# Swapping residues in a nanobody against a PEGA domain-containing protein

The target, a PEGA domain-containing protein from *Massilia arenosa*: MSKGSGNAVAKSASKPVAKTGRVSLAVLPWGSVTVDGASKGVTPPLKTLNLAPGRHEIKITNPAYAPYTATVTVDEGKTVTVARNFAAPN

The starting nanobody, numbered sequentially along the chain: EVQLVESGGGLVQPGGSLRLSCTASGMIVSDNIMGWYRQAPGNQRELAATIFSSGYKFYADSVKGRFTISRDKNTVYLQMNSLKPEDTAVYYCHLALIFSDGDIPSYWGQGTQVTVSS

Here is the predicted structure of the unmutated complex.
């Protein structure tokens, strides 16, 4: 009886995604996102990626513009932002 | 083969309005993005507005509040109000087809001239 109820509340709050980090995407007007050669979809609506810790190649394409590639290092439990404004005046 | 047919350009006085339209024909997958880009002489082509098949829209800052993009299936419209001389450009319809494997082939219209002059 007591086995299942013991640490139930504590287990949910303190044990997040331990084996991934997050990439936040900020792309204007839009882009197709490829991570390490694998398609992840179009941003928007894609806003975030959960990736294993380590180095990742993020390729962002929009056929109206030249491709953009960034190499990021993802750390467990941390967030890194990949931003590209293809339509930037500067 | 995919084809884009544009219409609606012309000559208009400052403060006037024009409505552009563009119809995509051929094999058009349902997940796609249409939009309007413009190019003035001596400048790079720039985005004016884009609309997803889902209805999500994006406007360049220079046209917000004056231009409205909309679509009906594979026809995209650009309602251009409060036109200014700096809106003078060739306007190009653009279509991007979104395949699940990440391939995004795209197509451009021939362009339609918009001239805003007093």
């Amino acid at each position: 009886m007591s086995k299942g109820s013991g640490n139930a509340v504590a287990k949910s709050a303190s044990k997040p995604v331990a084996k991934t980090g997050r990439v936040s995407l900020a792309v204007l007007p839009w882009g197709s996102v490829t991570v390490d050669g694998a398609s992840k979809g179009v941003t928007p609506p894609l806003k975030t990626l959960n990736l294993a810790p380590g180095r990742h190649e993020i390729k962002i394409t929009n056929p109206a513009y030249a491709p953009y590639t960034a190499t990021v290092t993802v750390d467990e439990g941390k967030t890194v932002t990949v931003a590209r404004n293809f339509a930037a005046p500067n | 083969e995919v084809q884009l047919v544009e219409s609606g350009g012309g000559l208009v006085q400052p403060g006037g309005s024009l409505r552009l339209s563009c119809t995509a024909s051929g094999m058009i997958v349902s997940d796609n993005i249409m939009g309007w880009y413009r190019q003035a002489p001596g400048n790079q082509r720039e985005l004016a507005a884009t609309i997803f098949s889902s209805g999500y829209k994006f406007y360049a800052d220079s046209v917000k509040g004056r231009f409205t993009i909309s679509r009906d299936k594979n026809t995209v419209y650009l309602q251009m109000n409060s036109l200014k001389p700096e809106d003078t450009a060739v306007y190009y319809c653009h279509l991007a087809l979104i395949f699940s494997d990440g391939d995004i082939p795209s197509y451009w219209g021939q362009g339609t001239q918009v001239t805003v002059s007093s």

All structures and binding effects here are computed estimates that would need confirming at the bench.

## Round 1

Quick sanity check on swapping the nanobody's D to N at position 31 and F to L at position 52: gain, loss, or wash? A predicted gain, so this becomes the parent sequence.

In CDR2, the smaller leucine keeps the phenylalanine's contacts with target W30 and P44 but gives up V42, while nearby T50 picks up target P29. Position 31, in CDR1, sheds a negative charge and makes no steady contact either way. Either swap could be responsible.

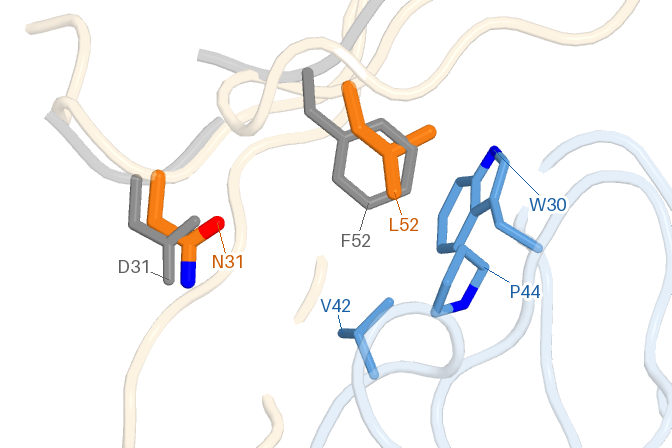
F to L at position 52 and D to N at position 31 with target W30, V42 and P44, showing old side chains in gray, new ones in orange and the target in blue. In every panel, a dashed line is a polar contact in that particular model; some don't hold up in repeat predictions, and the text doesn't count them.

## Round 2

Would ordering T to L at position 50 and G to R at position 102 give me a better binder than I have now? No, a much worse one is predicted.

T50 rests against target P29, and G102 in CDR3 just grazes target S32 and S39. Both swaps add bulk, which may not fit. The variant has no reliable docked structure, so crowding is only a guess.

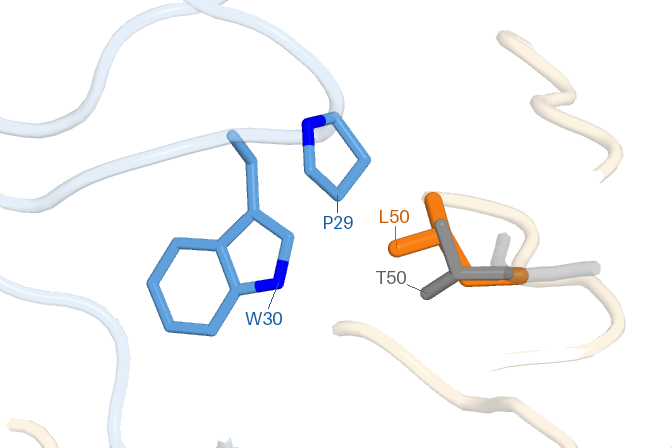
T to L at position 50, with target P29 and W30.

## Round 3

What's the likely effect of I to M at position 33, I to N at position 104 and S to I at position 106? Likely a large loss in binding.

Both isoleucines lean on target W30, with I104 also reaching S32 and P63, and S106 meets that same proline. The modelled complex becomes uncertain, possibly because flexible methionine and polar asparagine cover the tryptophan less well.

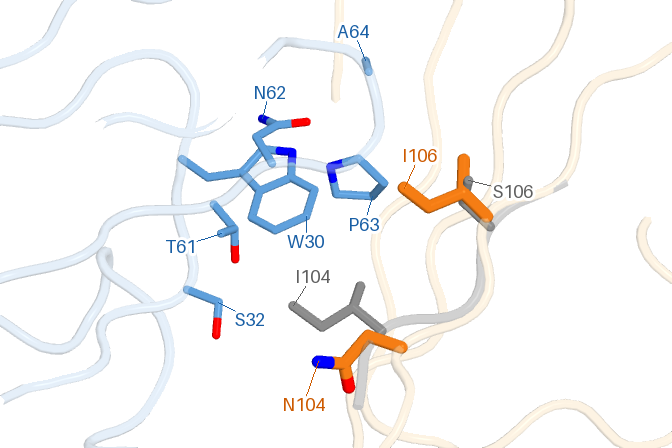
I to N at position 104 and S to I at position 106, overlaid on the parent pose near target W30, S32 and P63.

## Round 4

Gain, loss, or wash for L to F at position 52 and F to Y at position 58? A predicted wash, so the parent stays.

Position 52 still touches target W30 and P44, and tyrosine at 58 covers target L28, P29 and A87 just as phenylalanine does, with no evident benefit from its hydroxyl. Elsewhere, L47 gains target A87, while T50 loses P29 and I104 loses S32.

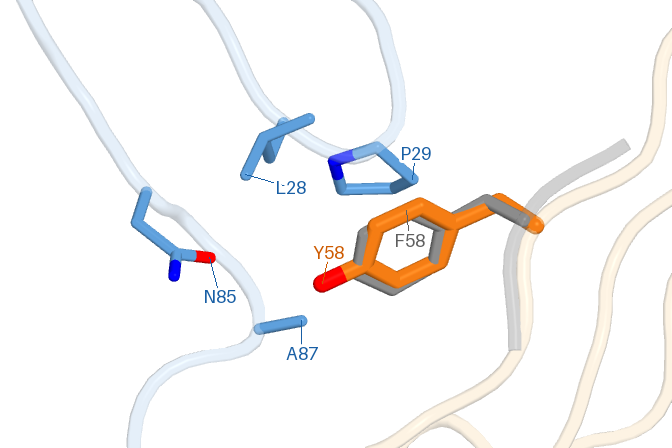
F to Y at position 58, with target L28, P29 and A87.

## Round 5

Would I get a better binder by ordering I to D at position 33 and Y to R at position 56? No, the prediction is far worse.

In the parent, I33 lies against target W30 and Y56 against target P44. Putting charges on these largely nonpolar contacts plausibly carries a cost for stripping away water, and the variant finds no convincing placement.

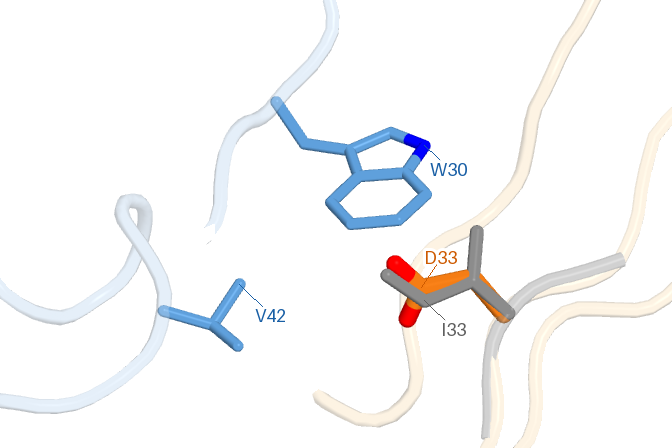
I to D at position 33, overlaid on the parent pose beside target W30 and V42.

## Round 6

What should I expect from F to M at position 58, H to F at position 94 and I to M at position 104? Likely a steep drop in binding.

F58 spans target L28, P29 and A87, I104 bridges W30, S32 and P63, and H94 only brushes P63 and A64. No trustworthy complex emerges. Methionine is hydrophobic too, so shape may matter here, though the new ring at 94 could also be the trouble.

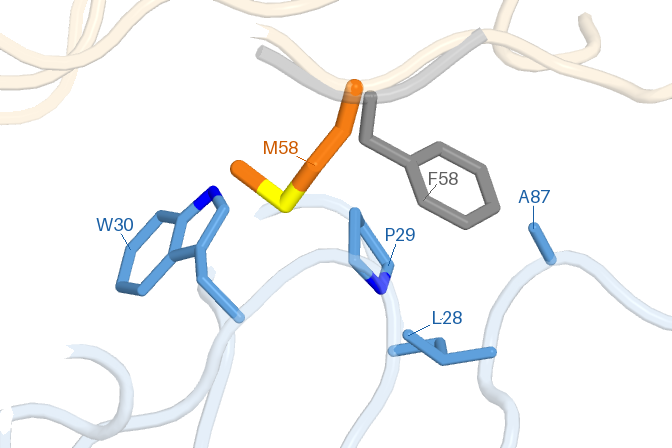
F to M at position 58, overlaid on the parent pose with target L28, P29, W30 and A87.

## Round 7

Quick check on I to L at position 98 and S to M at position 106: gain, loss, or wash? A large predicted loss.

I98 in CDR3 nestles against target W30 and V42, and S106 against P63. Leucine shifts a branch point, while methionine needs much more room than serine. Either might disturb the loop, but the docking is too uncertain to show how.

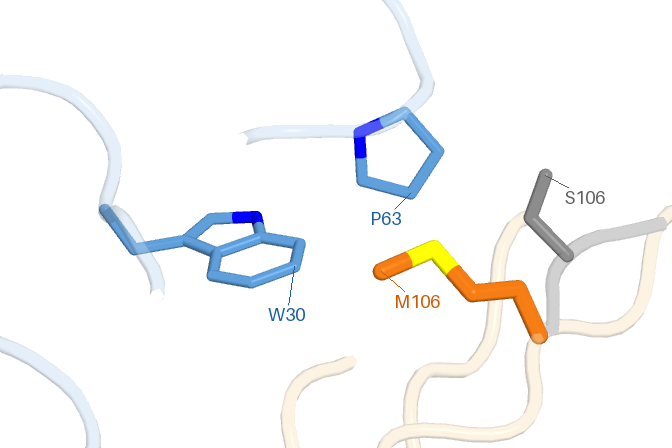
S to M at position 106, with target W30 and P63.

## Round 8

Would ordering G to T at position 102 and S to Y at position 106 improve my binder? No, it is expected to bind far worse.

The model cannot settle on a complex. Tyrosine may be too big for the spot S106 occupies beside target P63. Alternatively, CDR3 may need glycine's backbone freedom where it skims target S32 and S39.

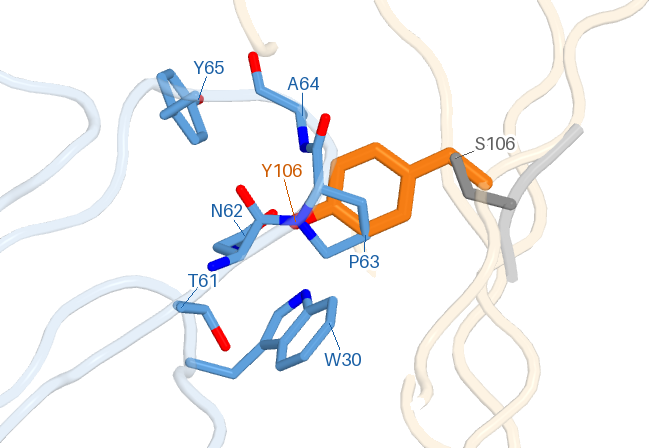
S to Y at position 106, overlaid on the parent pose near target W30, P63 and A64.

## Round 9

What's the likely effect of L to F at position 52 and A to V at position 96? Likely a gain in binding, and both swaps enter the parent sequence.

Alanine at 96 touches only target W30, whereas valine reaches P63 as well, perhaps filling space between the rings. F52 keeps target W30 and P44. Meanwhile H94 gains target A64, I104 trades W30 for T61, and T50 loses P29. Valine is the tempting explanation, since F52 brings no gain in round 4, but neither round isolates it.

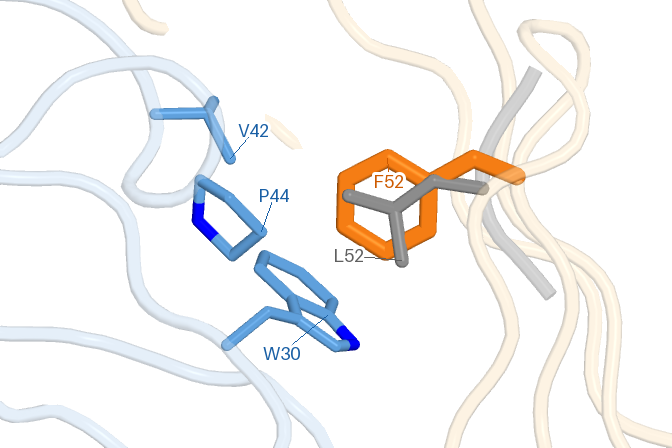
L to F at position 52, with target W30, V42 and P44.

## Round 10

Is I to T at position 33 with Y to L at position 56 a gain, a loss, or a wash? A heavy loss, by prediction.

Threonine keeps isoleucine's branching but offers target W30 a smaller, more polar surface. Leucine removes the aromatic ring lying against target P44. Both could weaken the packing, and no dependable binding mode remains.

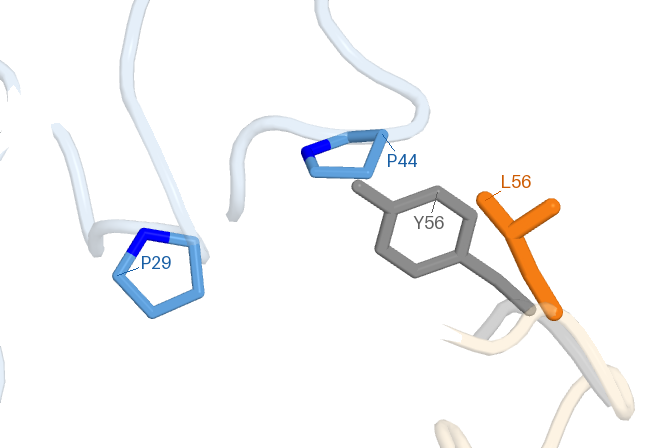
Y to L at position 56, overlaid on the parent pose with target P29 and P44.

## Round 11

Would ordering F to V at position 52 and I to Y at position 104 get me a better binder? No, a far weaker one is expected.

Valine shortens the side chain linking target W30 and P44, while tyrosine puts a large ring where I104 fits against target S32, T61 and P63. The variant's placement is unresolved, and a gap or a clash could each explain that.

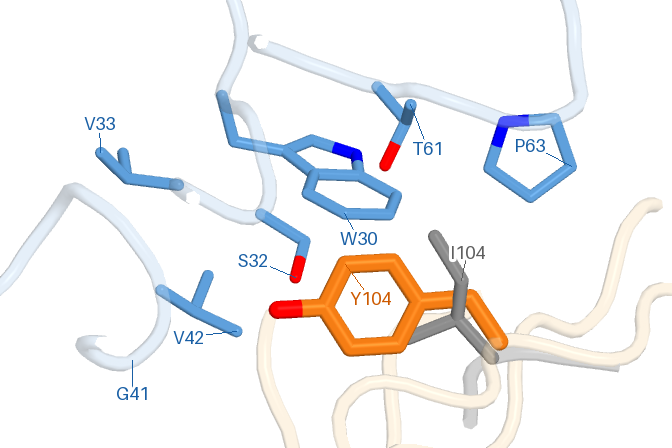
I to Y at position 104, overlaid on the parent pose near target W30, S32, T61 and P63.

## Round 12

What's the likely effect of S to T at position 53, L to N at position 97 and D to S at position 103? Likely a gain in binding, so all three join the parent sequence.

None of these positions touches the target steadily, before or after. F58 picks up target A87 and H94 loses A64, which hardly explains the result. Loop shape or the removal of a negative charge might contribute.

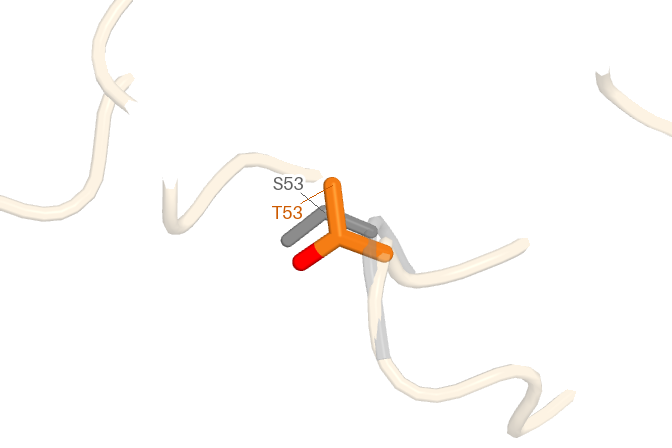
S to T at position 53, with no target residue close enough to draw.

## Round 13

Sanity check on Y to L at position 56, D to R at position 101 and I to Y at position 104: gain, loss, or wash? A big predicted loss.

In this parent, Y56 hydrogen-bonds to the backbone of target P29 as well as resting on P44, and leucine cannot supply that side-chain bond. The variant also reverses a charge at the fringe near target S39 and enlarges the residue facing S32, T61 and P63. Without a credible complex, these effects can't be separated.

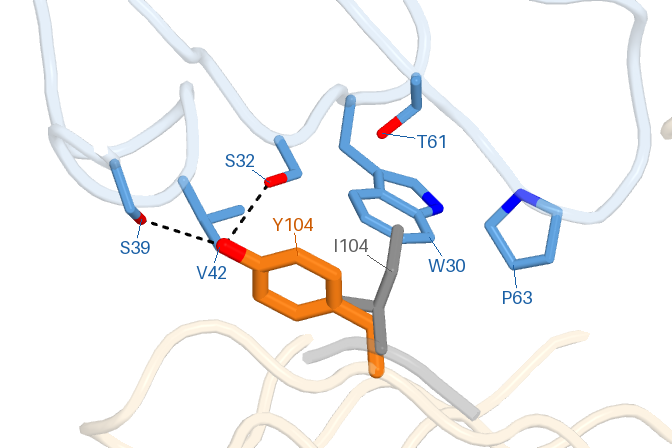
I to Y at position 104, with target residues including S32, T61 and P63.

## Round 14

Would I have a better binder if I ordered F to L at position 52 and I to W at position 104? No, a much poorer one is predicted.

The docking again becomes unreliable. Leucine at 52 sits against target W30 and P44 in an earlier parent, so suspicion leans toward tryptophan, which may overfill the space by target S32, T61 and P63.

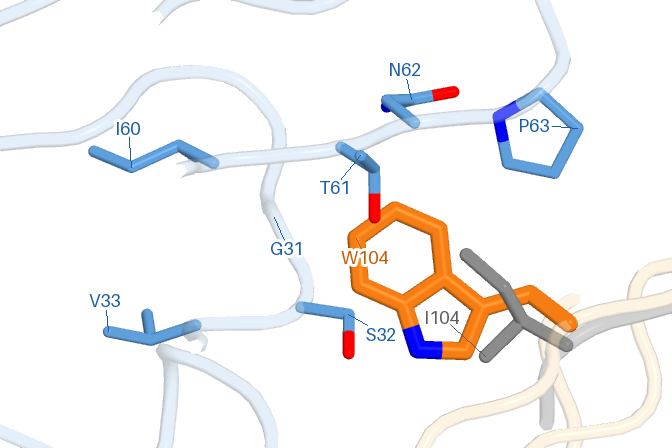
I to W at position 104, overlaid on the parent pose near target S32, T61 and P63.

## Round 15

What's the likely result of F to Y at position 58 and V to A at position 96? Likely a large loss in binding.

Alanine trims the side chain bridging target W30 and P63, and tyrosine adds a hydroxyl near target L28, P29 and A87. This variant cannot be placed with confidence, although Y58 and A96 coexist in round 4. The swaps adopted in round 12 may change what is tolerated.

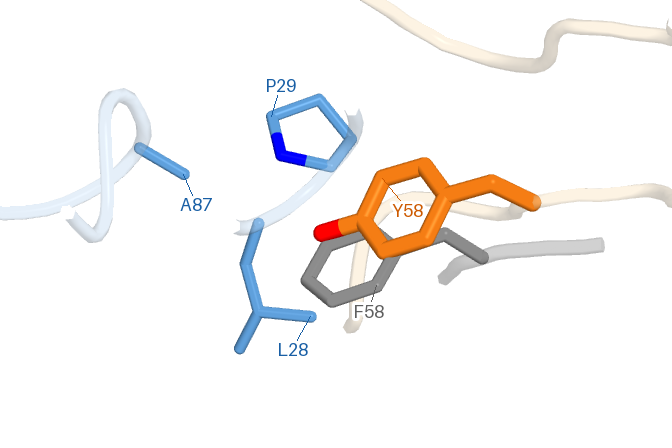
F to Y at position 58, with target L28, P29 and A87.

## Round 16

Gain, loss, or wash for Y to M at position 56, I to Y at position 104 and S to L at position 106? A severe loss is predicted.

Methionine lacks both the ring that meets target P44 and the hydroxyl available to P29's backbone. The other swaps both add bulk beside target P63. Any of these could be why no clear binding arrangement appears.

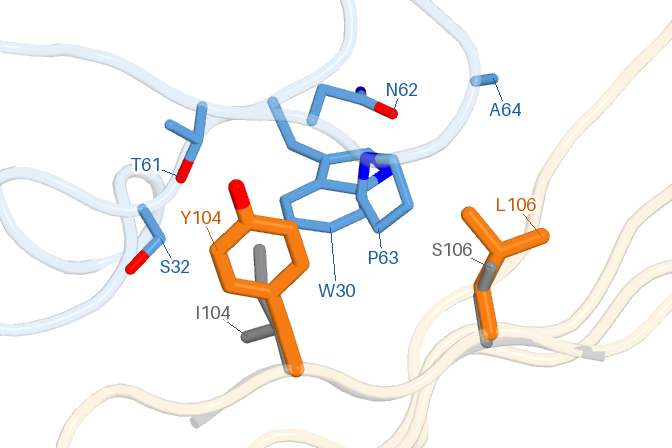
I to Y at position 104 and S to L at position 106, overlaid on the parent pose near target S32, T61 and P63.

## Round 17

Would ordering F to V at position 52 and Y to F at position 56 give me a better binder? No, a worse one is predicted, though it still docks.

V52 keeps target W30 but no longer reaches P44. F56 holds P44 and adds P45, yet loses the hydrogen bond to P29's backbone. T50 regains target P29, apparently too little to offset the shorter side chain, the missing hydroxyl, or both.

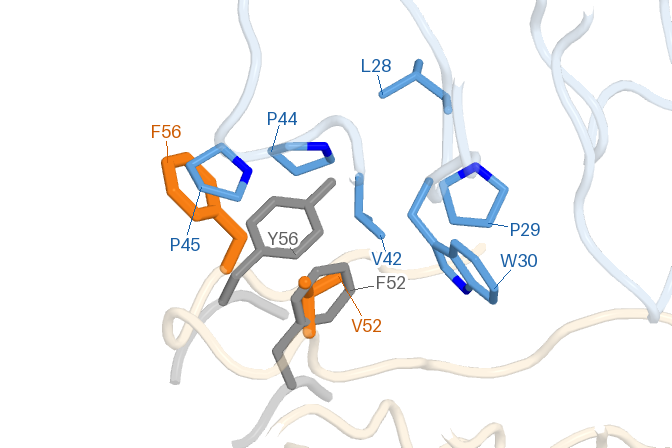
Y to F at position 56 and F to V at position 52, with target P29, W30, P44 and P45.

## What this target wants

The best design comes from round 12 and is predicted to bind far better than the start, with a confidently modelled interface. It carries N31, T53, V96, N97 and S103, with position 52 back at its original phenylalanine.

Its sequence: EVQLVESGGGLVQPGGSLRLSCTASGMIVSNNIMGWYRQAPGNQRELAATIFTSGYKFYADSVKGRFTISRDKNTVYLQMNSLKPEDTAVYYCHLVNIFSDGSIPSYWGQGTQVTVSS

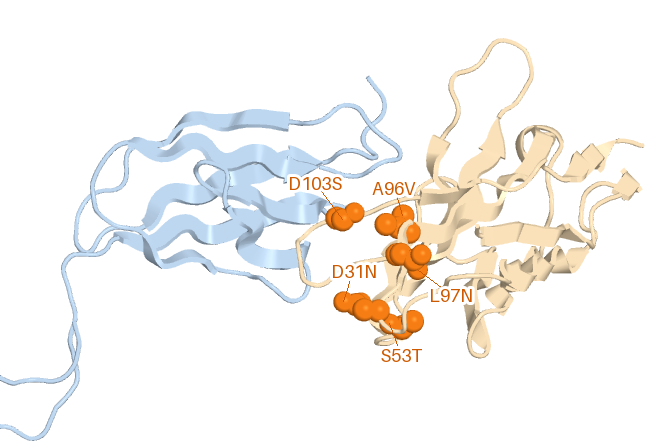
The final complex, with the target in pale blue, the nanobody in pale orange and side chains that differ from the start as orange spheres.

The predictions favor a close, mostly hydrophobic fit around target W30 and the prolines P29, P44 and P63. The nanobody surrounds W30 with branched I33, V96 and I98 and the ring of F52, where leucine also serves in an earlier parent. They favor tyrosine at 56, for both its ring against target P44 and its hydrogen bond to P29's backbone, and phenylalanine at 58 across target L28, P29 and A87.

Beside target P63, the preferred residues are a medium-sized isoleucine at 104 and a small serine at 106. Framework residues, never varied here, complete the interface: L47 meets target P29, Y37 meets A64 and Y65, and W108 meets A64.

Because swaps always come in groups, the warnings are inferences. The predictions argue against polar, charged or more flexible replacements for I33 and I104, large rings at 104, extra bulk at 50, 102 or 106, and valine at 52. They favor preserving this core while exploring modest changes at loop positions that don't touch the target.